Engineer: Which surface of the target does this binder cover? The target is an EthD domain-containing protein from Laceyella, and its partner is an 89-residue minibinder.

Target sequence: MYKTVGLYKRMDNEDQFYDYYTNVVVPQLLNIPGVLKVEVTRLHSTRASGDSTYFLMGETYFASYESFQRTLTTPEGKAALATALKESAEFLTAYVGQEESFKTNIFTKPHYIK

Starting binder: MSKAEELYEELKKLSKDKIIVVLVLVAVALYSKETGEDDEEIDKKLEAAGKFLKNNGVEEYEELVKRVKGYSAEELDEARELLREERNK

Here is the predicted structure of the unmutated complex.
């Protein structure tokens, strides 16, 4: 799959922005034809200082790069983009990338043959 | 050379990640033209897109916003296609 990765910098009123993102931005992203899923991650520092550059990561998934590119041409995609940038554009760093998923087979029974 | 071609020639030296950031600006501008918003709403949206460009390392963001604001919907669509093809290379 292809995905967009949006990283939001630390800001004032992070709880309010998280609520805005999940209640307003995410539903618009899910309404875009071709979006397969959206994942939201609240980020916490693993540093002893507790400081981090980013506090929120949004990931939006598509079947292909071409599918993502088409969303920039649709009214739904353009509207969602304008909404996602509203009042937060200076905090947002964005990437696009090919996603590859690897899973464990955690229910594989140990095989004891005699 | 068309306005879209001039923009493309200037921007094709950017990394692929920065090209996608500029495509965001073009998409916002095209949306504003298509929705028939007044000049004040268009300016607000383009300013937001410019801040996004700045934050993602596009130092030319002020000039790019001014140029893109002056494009027709047809010129914006042409610019989008040229930059999209370059990103795909």
């Amino acid at each position: 799959m292809y995905k967009t990765v949006g990283l939001y910098k630390r800001m004032d009123n992070e709880d309010q922005f998280y609520d805005y993102y999940t209640n307003v931005v995410v539903p618009q992203l899910l309404n875009i034809p071709g979006v397969l899923k959206v994942e939201v991650t609240r980020l916490h520092s693993t540093r002893a200082s507790g400081d981090s550059t980013y506090f929120l990561m949004g990931e939006t998934y598509f079947a292909s790069y071409e599918s993502f590119q088409r969303t920039l041409t649709t009214p739904e995609g353009k509207a969602a983009l304008a909404t996602a940038l509203k009042e937060s554009a200076e905090f947002l760093t964005a990437y696009v990338g090919q996603e590859e998923s690897f899973k464990t087979n955690i229910f594989t029974k140990p095989h004891y043959i005699k | 050379m068309s306005k879209a071609e001039e923009l493309y020639e200037e921007l094709k030296k950017l990394s692929k990640d920065k090209i996608i950031v500029v495509l965001v600006l073009v998409a916002v501008a095209l949306y504003s033209k298509e929705t028939g918003e007044d000049d004040e709403e268009i300016d607000k949206k383009l300013e937001a897109a410019g801040k996004f460009l700045k934050n993602n390392g596009v130092e030319e963001y002020e000039e790019l916003v001014k140029r893109v604001k002056g494009y027709s919907a047809e010129e914006l669509d042409e610019a989008r296609e040229l930059l999209r093809e370059e990103r795909n290379k």

Analyst: It covers a largely helical face and some adjoining strand residues, a mix of hydrophobic side chains, charged groups and accessible backbone. All structures and binding effects here are model predictions, not experimental findings. Each design mutates the template, meaning the best binder so far, and is compared with it.

Engineer: What does R84I do in the binder's helix 5?

Analyst: It ranks better and becomes the template. Arginine rests against target Q69, whereas isoleucine only grazes it, so added contact does not explain the result. Removing a positive charge near target R70 may help.

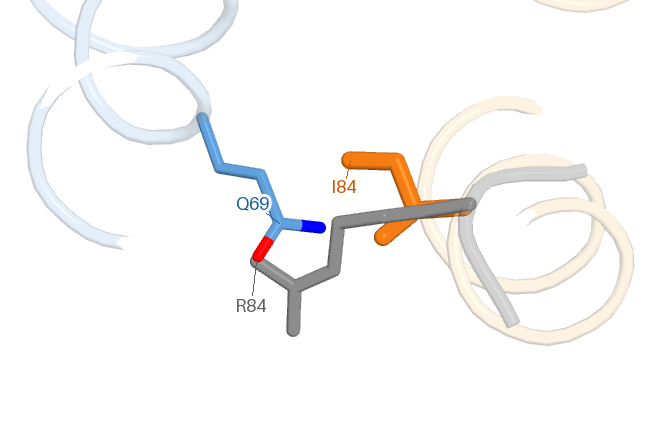
R84I beside target Q69, with the old side chain in gray, the new one in orange and the target in blue. Here and below, any dashes link polar atoms that lie close in one sampled model; the discussion ignores those that don't recur across predictions.

Engineer: And L23M+R80L?

Analyst: Predicted affinity increases, and both mutations carry forward. In helix 2, methionine takes over leucine's contact with target L72, while L80 in helix 5 sits against target T73 as arginine does. Binder E81 gains a salt bridge to target R70, though N88 loses its hydrogen bond to target Y65. Less positive charge may suit this patch, but either mutation could be responsible.

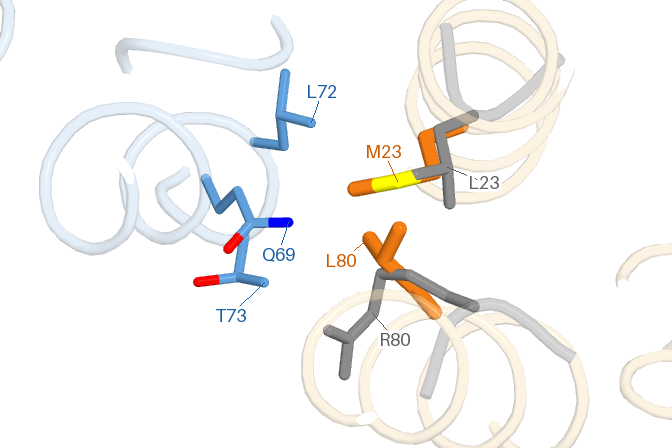
R80L and L23M with target Q69, L72 and T73.

Engineer: How about K45I+N55S in helix 3?

Analyst: That design ranks worse, so the template stands. Binder N55 hydrogen-bonds to target K9 and the backbone of target L92; the shorter serine makes neither bond and meets target Y95 instead. Position 45 shifts from target A82 to K86. The missing bonds are a plausible cost, though the two mutations are not separated.

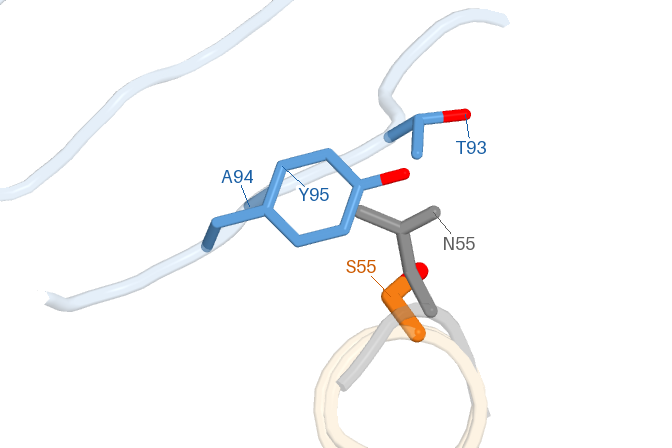
N55S near target T93, A94 and Y95, with the old binder laid onto the new pose.

Engineer: What comes of S32A+R87L?

Analyst: A predicted gain, and both join the template. Binder position 32, in helix 2, has no lasting target contact with either side chain. In helix 5, R87 hydrogen-bonds to target Y65, while leucine only brushes target Y65 and Q69. These contacts do not account for the gain; alanine's preference for helices might contribute.

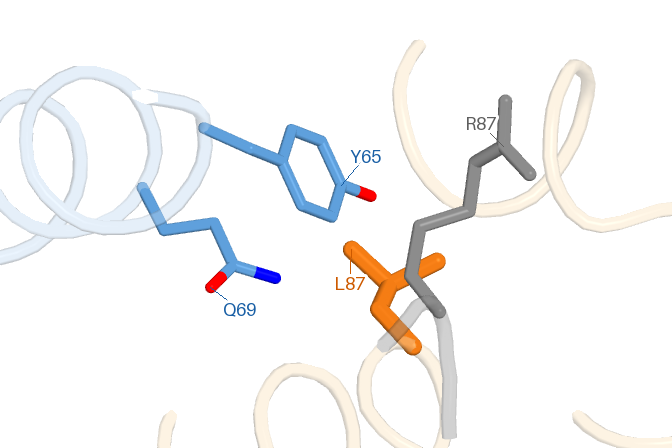
R87L with target Y65 and Q69.

Engineer: What happens with V28I+A49Y?

Analyst: It ranks far worse and is dropped. In the template, V28 of helix 2 lightly touches target L81, A82 and L85, and A49 of helix 3 just reaches target L85. Both replacements are larger and might crowd this region, but the mutant has no reliably predicted placement, so its contacts are unknown.

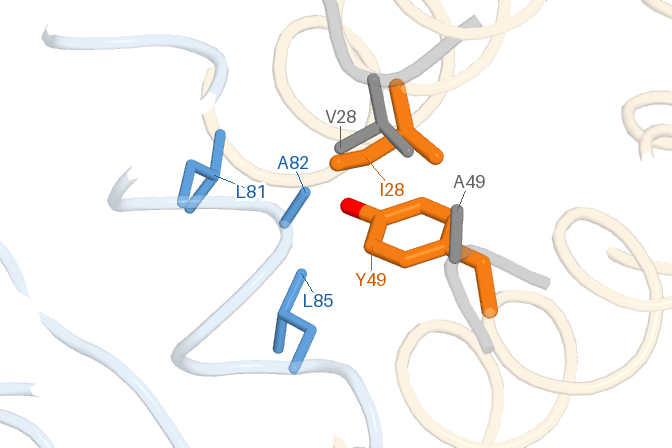
V28I and A49Y with target L81, A82 and L85.

Engineer: And two tyrosines, N55Y+L80Y?

Analyst: Predicted affinity decreases sharply, so neither is kept. Binder Y55 still lies against target E90 but lacks asparagine's bonds to target K9 and L92. Binder Y80 retains contact with target L72 and T73 and adds a hydrogen bond to the target's Q69 backbone. A second loss involving N55 suggests its bonds matter, although bulk at 80 could also hurt.

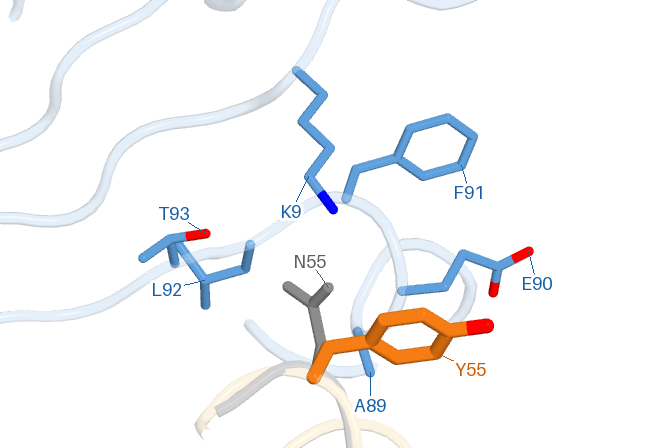
N55Y with target K9 and A89 through T93.

Engineer: Where does L30S+K51Y land?

Analyst: It is expected to enhance affinity and becomes the template. In helix 2, serine keeps leucine's contact with target K78 and adds a hydrogen bond, and binder D77 gains a salt bridge to the same lysine. In helix 3, tyrosine gives up K51's salt bridge to target E90 but still rests against that residue. Polar partners may suit the charged tip of target K78, though neither mutation is isolated.

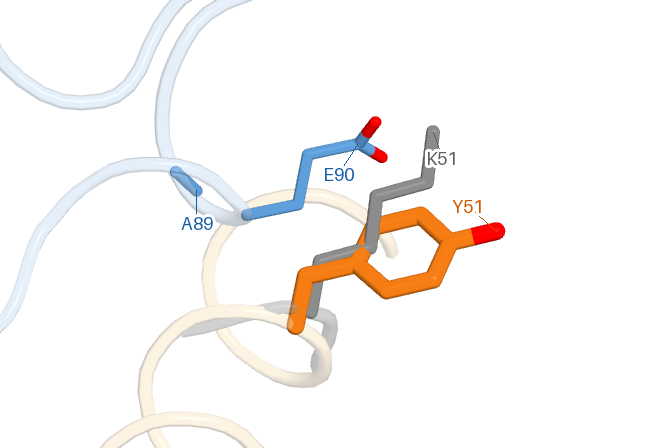
K51Y beside target A89 and E90.

Engineer: What about A27L+L87S?

Analyst: A large predicted loss, leaving the template unchanged. Binder A27 in helix 2 touches target L72; leucine also reaches target K78 and L81, while binder I20 and M23 lose contacts with target F68 and L72, respectively. Serine at 87 exchanges packing for hydrogen bonds to target Y65 and Q69. The larger residue at 27 may prop the helix away from the target, but the serine could share the blame.

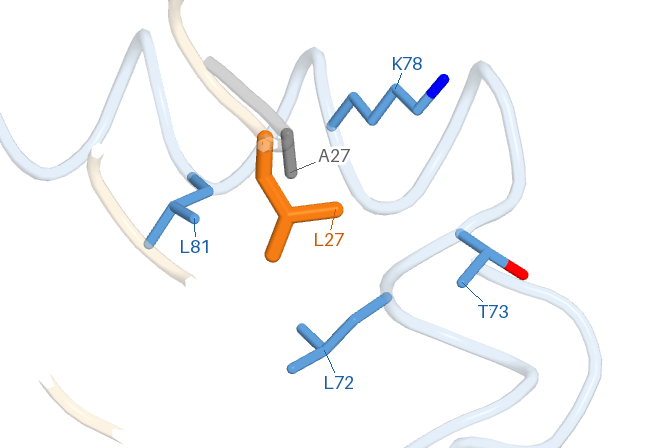
A27L among target L72, T73, K78 and L81.

Engineer: How does A27S+Y51W compare?

Analyst: It ranks about the same, and the template stays. Serine keeps alanine's contact with target L72 and hydrogen-bonds to its backbone. Tryptophan covers target A89 as well as E90. Unless opposing effects cancel, binder position 27 accepts another small residue and 51 another aromatic one.

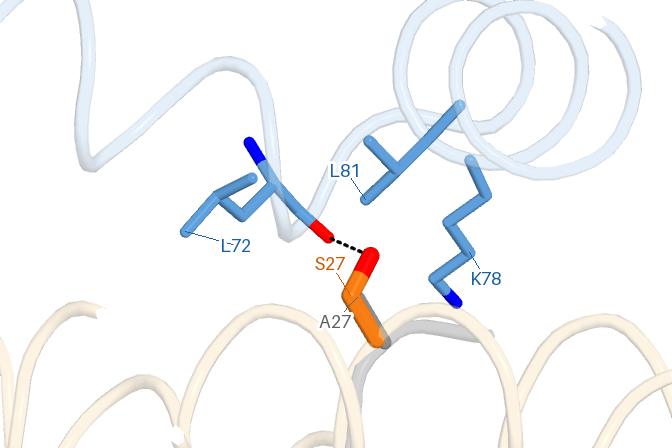
A27S with target L72, K78 and L81.

Engineer: And E81Q+I84S, both in helix 5?

Analyst: The pair is expected to reduce affinity greatly and is set aside. Glutamine cannot keep binder E81's salt bridge to target R70. Binder I84 lies against target Q69 and R70 in this template, whereas serine scarcely reaches Q69. A charge pair and a packing contact disappear together, so this design alone cannot say which matters.

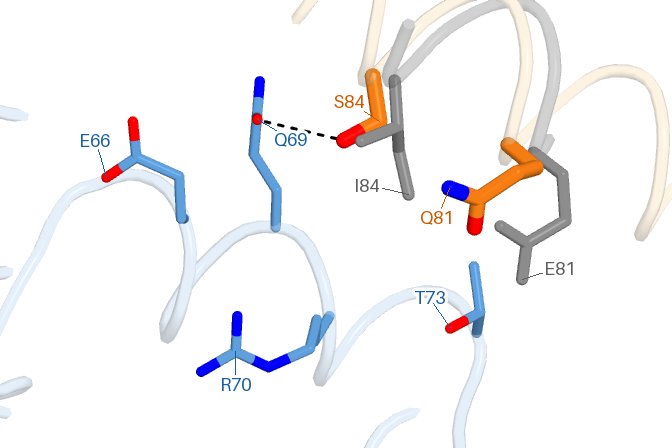
I84S and E81Q with target E66, Q69, R70 and T73.

Engineer: What does Y51F+E81Q give?

Analyst: Predicted affinity is essentially unchanged, and neither mutation is adopted. Phenylalanine contacts target A89 and E90, suggesting that tyrosine's hydroxyl is dispensable. The salt bridge to target R70 is again missing, now with no evident net cost. That points to I84S as the likely cause of the previous loss, perhaps because serine offers so little nonpolar surface.

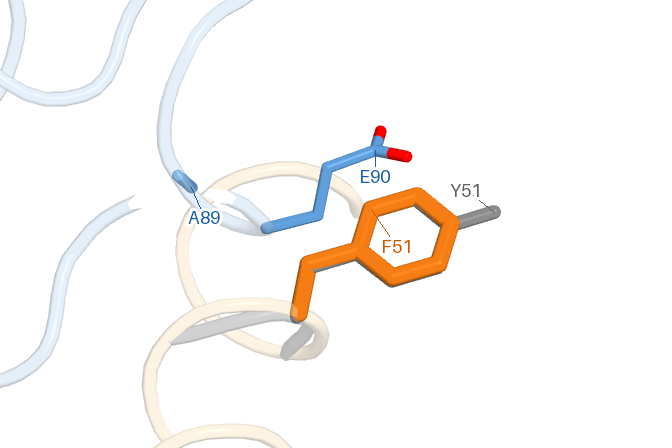
Y51F beside target A89 and E90.

Engineer: How does Y51V+F52P fare?

Analyst: It ranks far worse, and the template holds. Binder Y51 contacts target E90, and F52 nestles against the hydrophobic target residues L85, L92 and A94. Neither replacement keeps a stable contact, and binder N55 loses both hydrogen bonds. Proline removes the aromatic ring and lacks the backbone NH a helix relies on, so it may also distort helix 3.

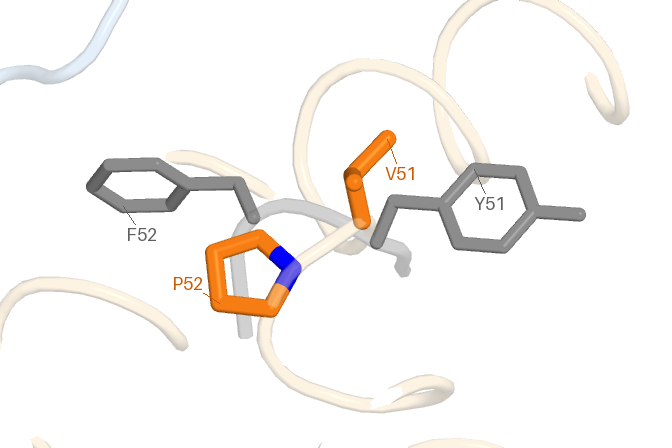
F52P and Y51V, with the old binder laid onto the new pose.

Engineer: What is the result for E81W+L87F?

Analyst: Predicted affinity decreases, so both are left out. Tryptophan trades the salt bridge with target R70 for contact with target T73, and position 87 switches from target Q69 to Y65. Binder I84 and N88 lose their packing against target R70 and E66, respectively. The large rings may disturb how helix 5 sits.

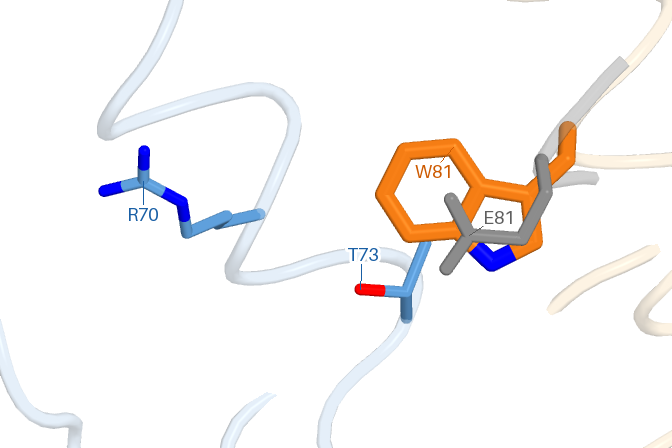
E81W with target R70 and T73.

Engineer: And A27V+L87E?

Analyst: This ranks worse and is not kept. Like leucine, valine at 27 reaches beyond target L72 to K78 and L81, while binder A48 loses contact with target L85. Glutamate at 87 hydrogen-bonds to target Y65 in place of leucine's packing against target Q69. Crowding at 27 and lost packing at 87 are both plausible causes.

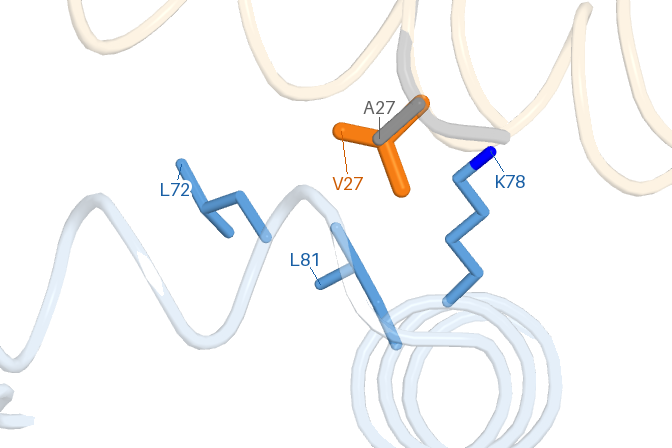
A27V with target L72, K78 and L81.

Engineer: What about I20V+N56D?

Analyst: The predicted loss is large, and the template remains. In helix 2, the shorter valine keeps target Y65 but loses F68. In helix 3, N56 hydrogen-bonds to the target backbone at L92 and A94, whereas aspartate only skims A94; binder N55 loses its bonds too. Aspartate's charged side chain cannot donate a hydrogen bond as asparagine's amide does, which may undo this network. I20V could add to the cost.

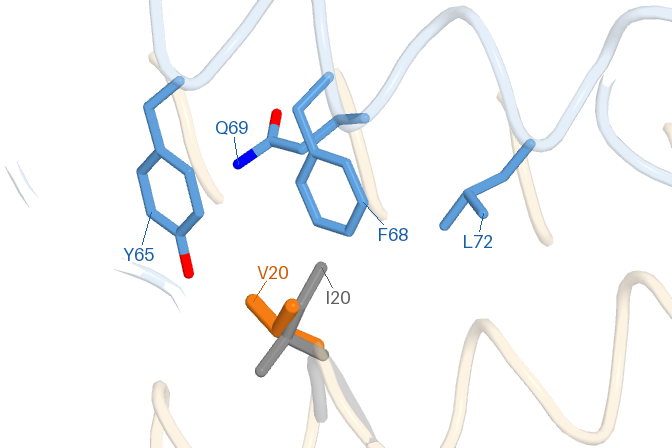
I20V with target Y65, F68, Q69 and L72.

Engineer: How does A27V+K45A turn out?

Analyst: It is expected to reduce affinity and does not carry forward. Valine again adds target K78 and L81, while binder M23 and A48 lose target L72 and L85, respectively. Position 45 has no persistent target contact before or after. Since A27V appears in two losing designs with different partners, it is the likelier cause.

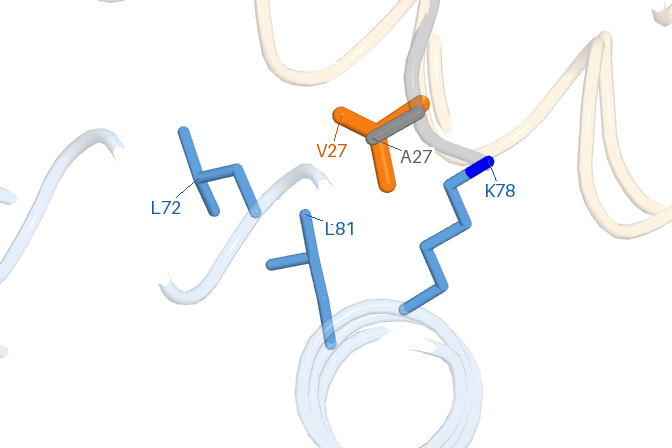
A27V beside target L72, K78 and L81.

Engineer: And N56F+E81R?

Analyst: That ranks worse, so neither is retained. Phenylalanine touches target A94 but cannot reproduce asparagine's bonds to the backbone. Binder N55 loses its bond to target K9 and gains one to the target's A89 backbone. Arginine at 81 loses the salt bridge and finds no steady partner. Because that bridge seems expendable, N56F is the stronger suspect, though repulsion from target R70 is possible.

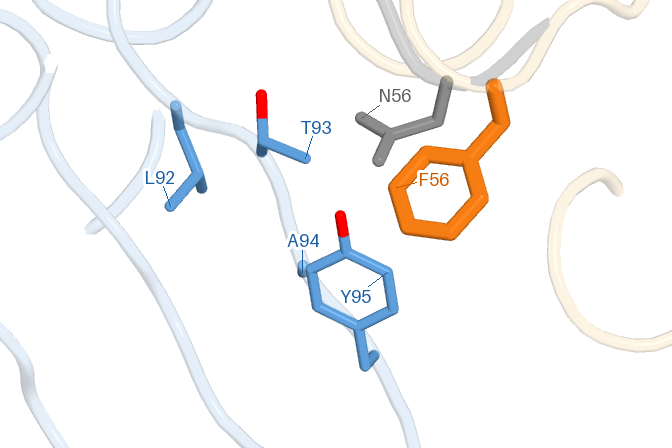
N56F with target L92, T93, A94 and Y95.

Engineer: Which design ranks best overall?

Analyst: The one carrying L23M+L30S+S32A+K51Y+R80L+R84I+R87L. It ranks far better than the start, and its interface is predicted with confidence.

Final binder: MSKAEELYEELKKLSKDKIIVVMVLVAVASYAKETGEDDEEIDKKLEAAGYFLKNNGVEEYEELVKRVKGYSAEELDEALELLIEELNK

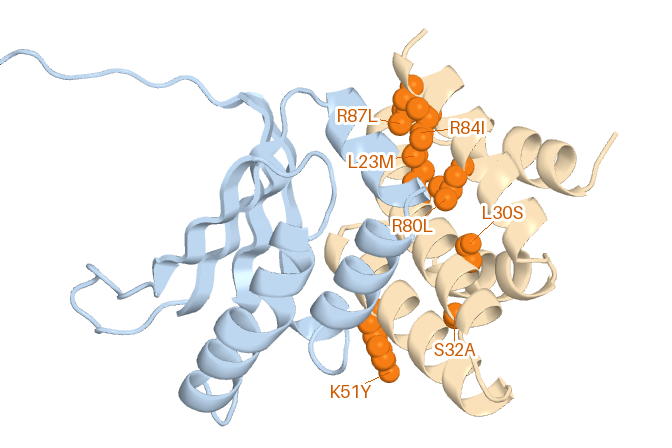
The final complex, with the target in pale blue, the binder in pale orange and side chains that differ from the start as orange spheres.

Engineer: So what does this target want from a binder?

Analyst: In helix 3, the predictions favor asparagines at 55 and 56, bonding to target K9 and the backbone of target L92 and A94, next to F52 on the hydrophobic patch around target L85. Binder position 51 appears to accept tyrosine, phenylalanine or tryptophan.

In helix 2, they favor hydrophobic I20, M23 and V24 against target Y65, F68, L72 and L81, with a small residue at 27. Binder S30 and Y31 meet target K78, joined by D77. In helix 5, they favor aliphatic side chains over arginine at 80, 84 and 87, along target Q69, R70 and T73, while the salt bridge from binder E81 seems optional.

They disfavor added bulk at 27, enlarging 28 and 49 together, proline at 52, serine at 84 and replacing either asparagine. Only R84I appears on its own, so the other preferences are inferred from paired mutations and modelled contacts.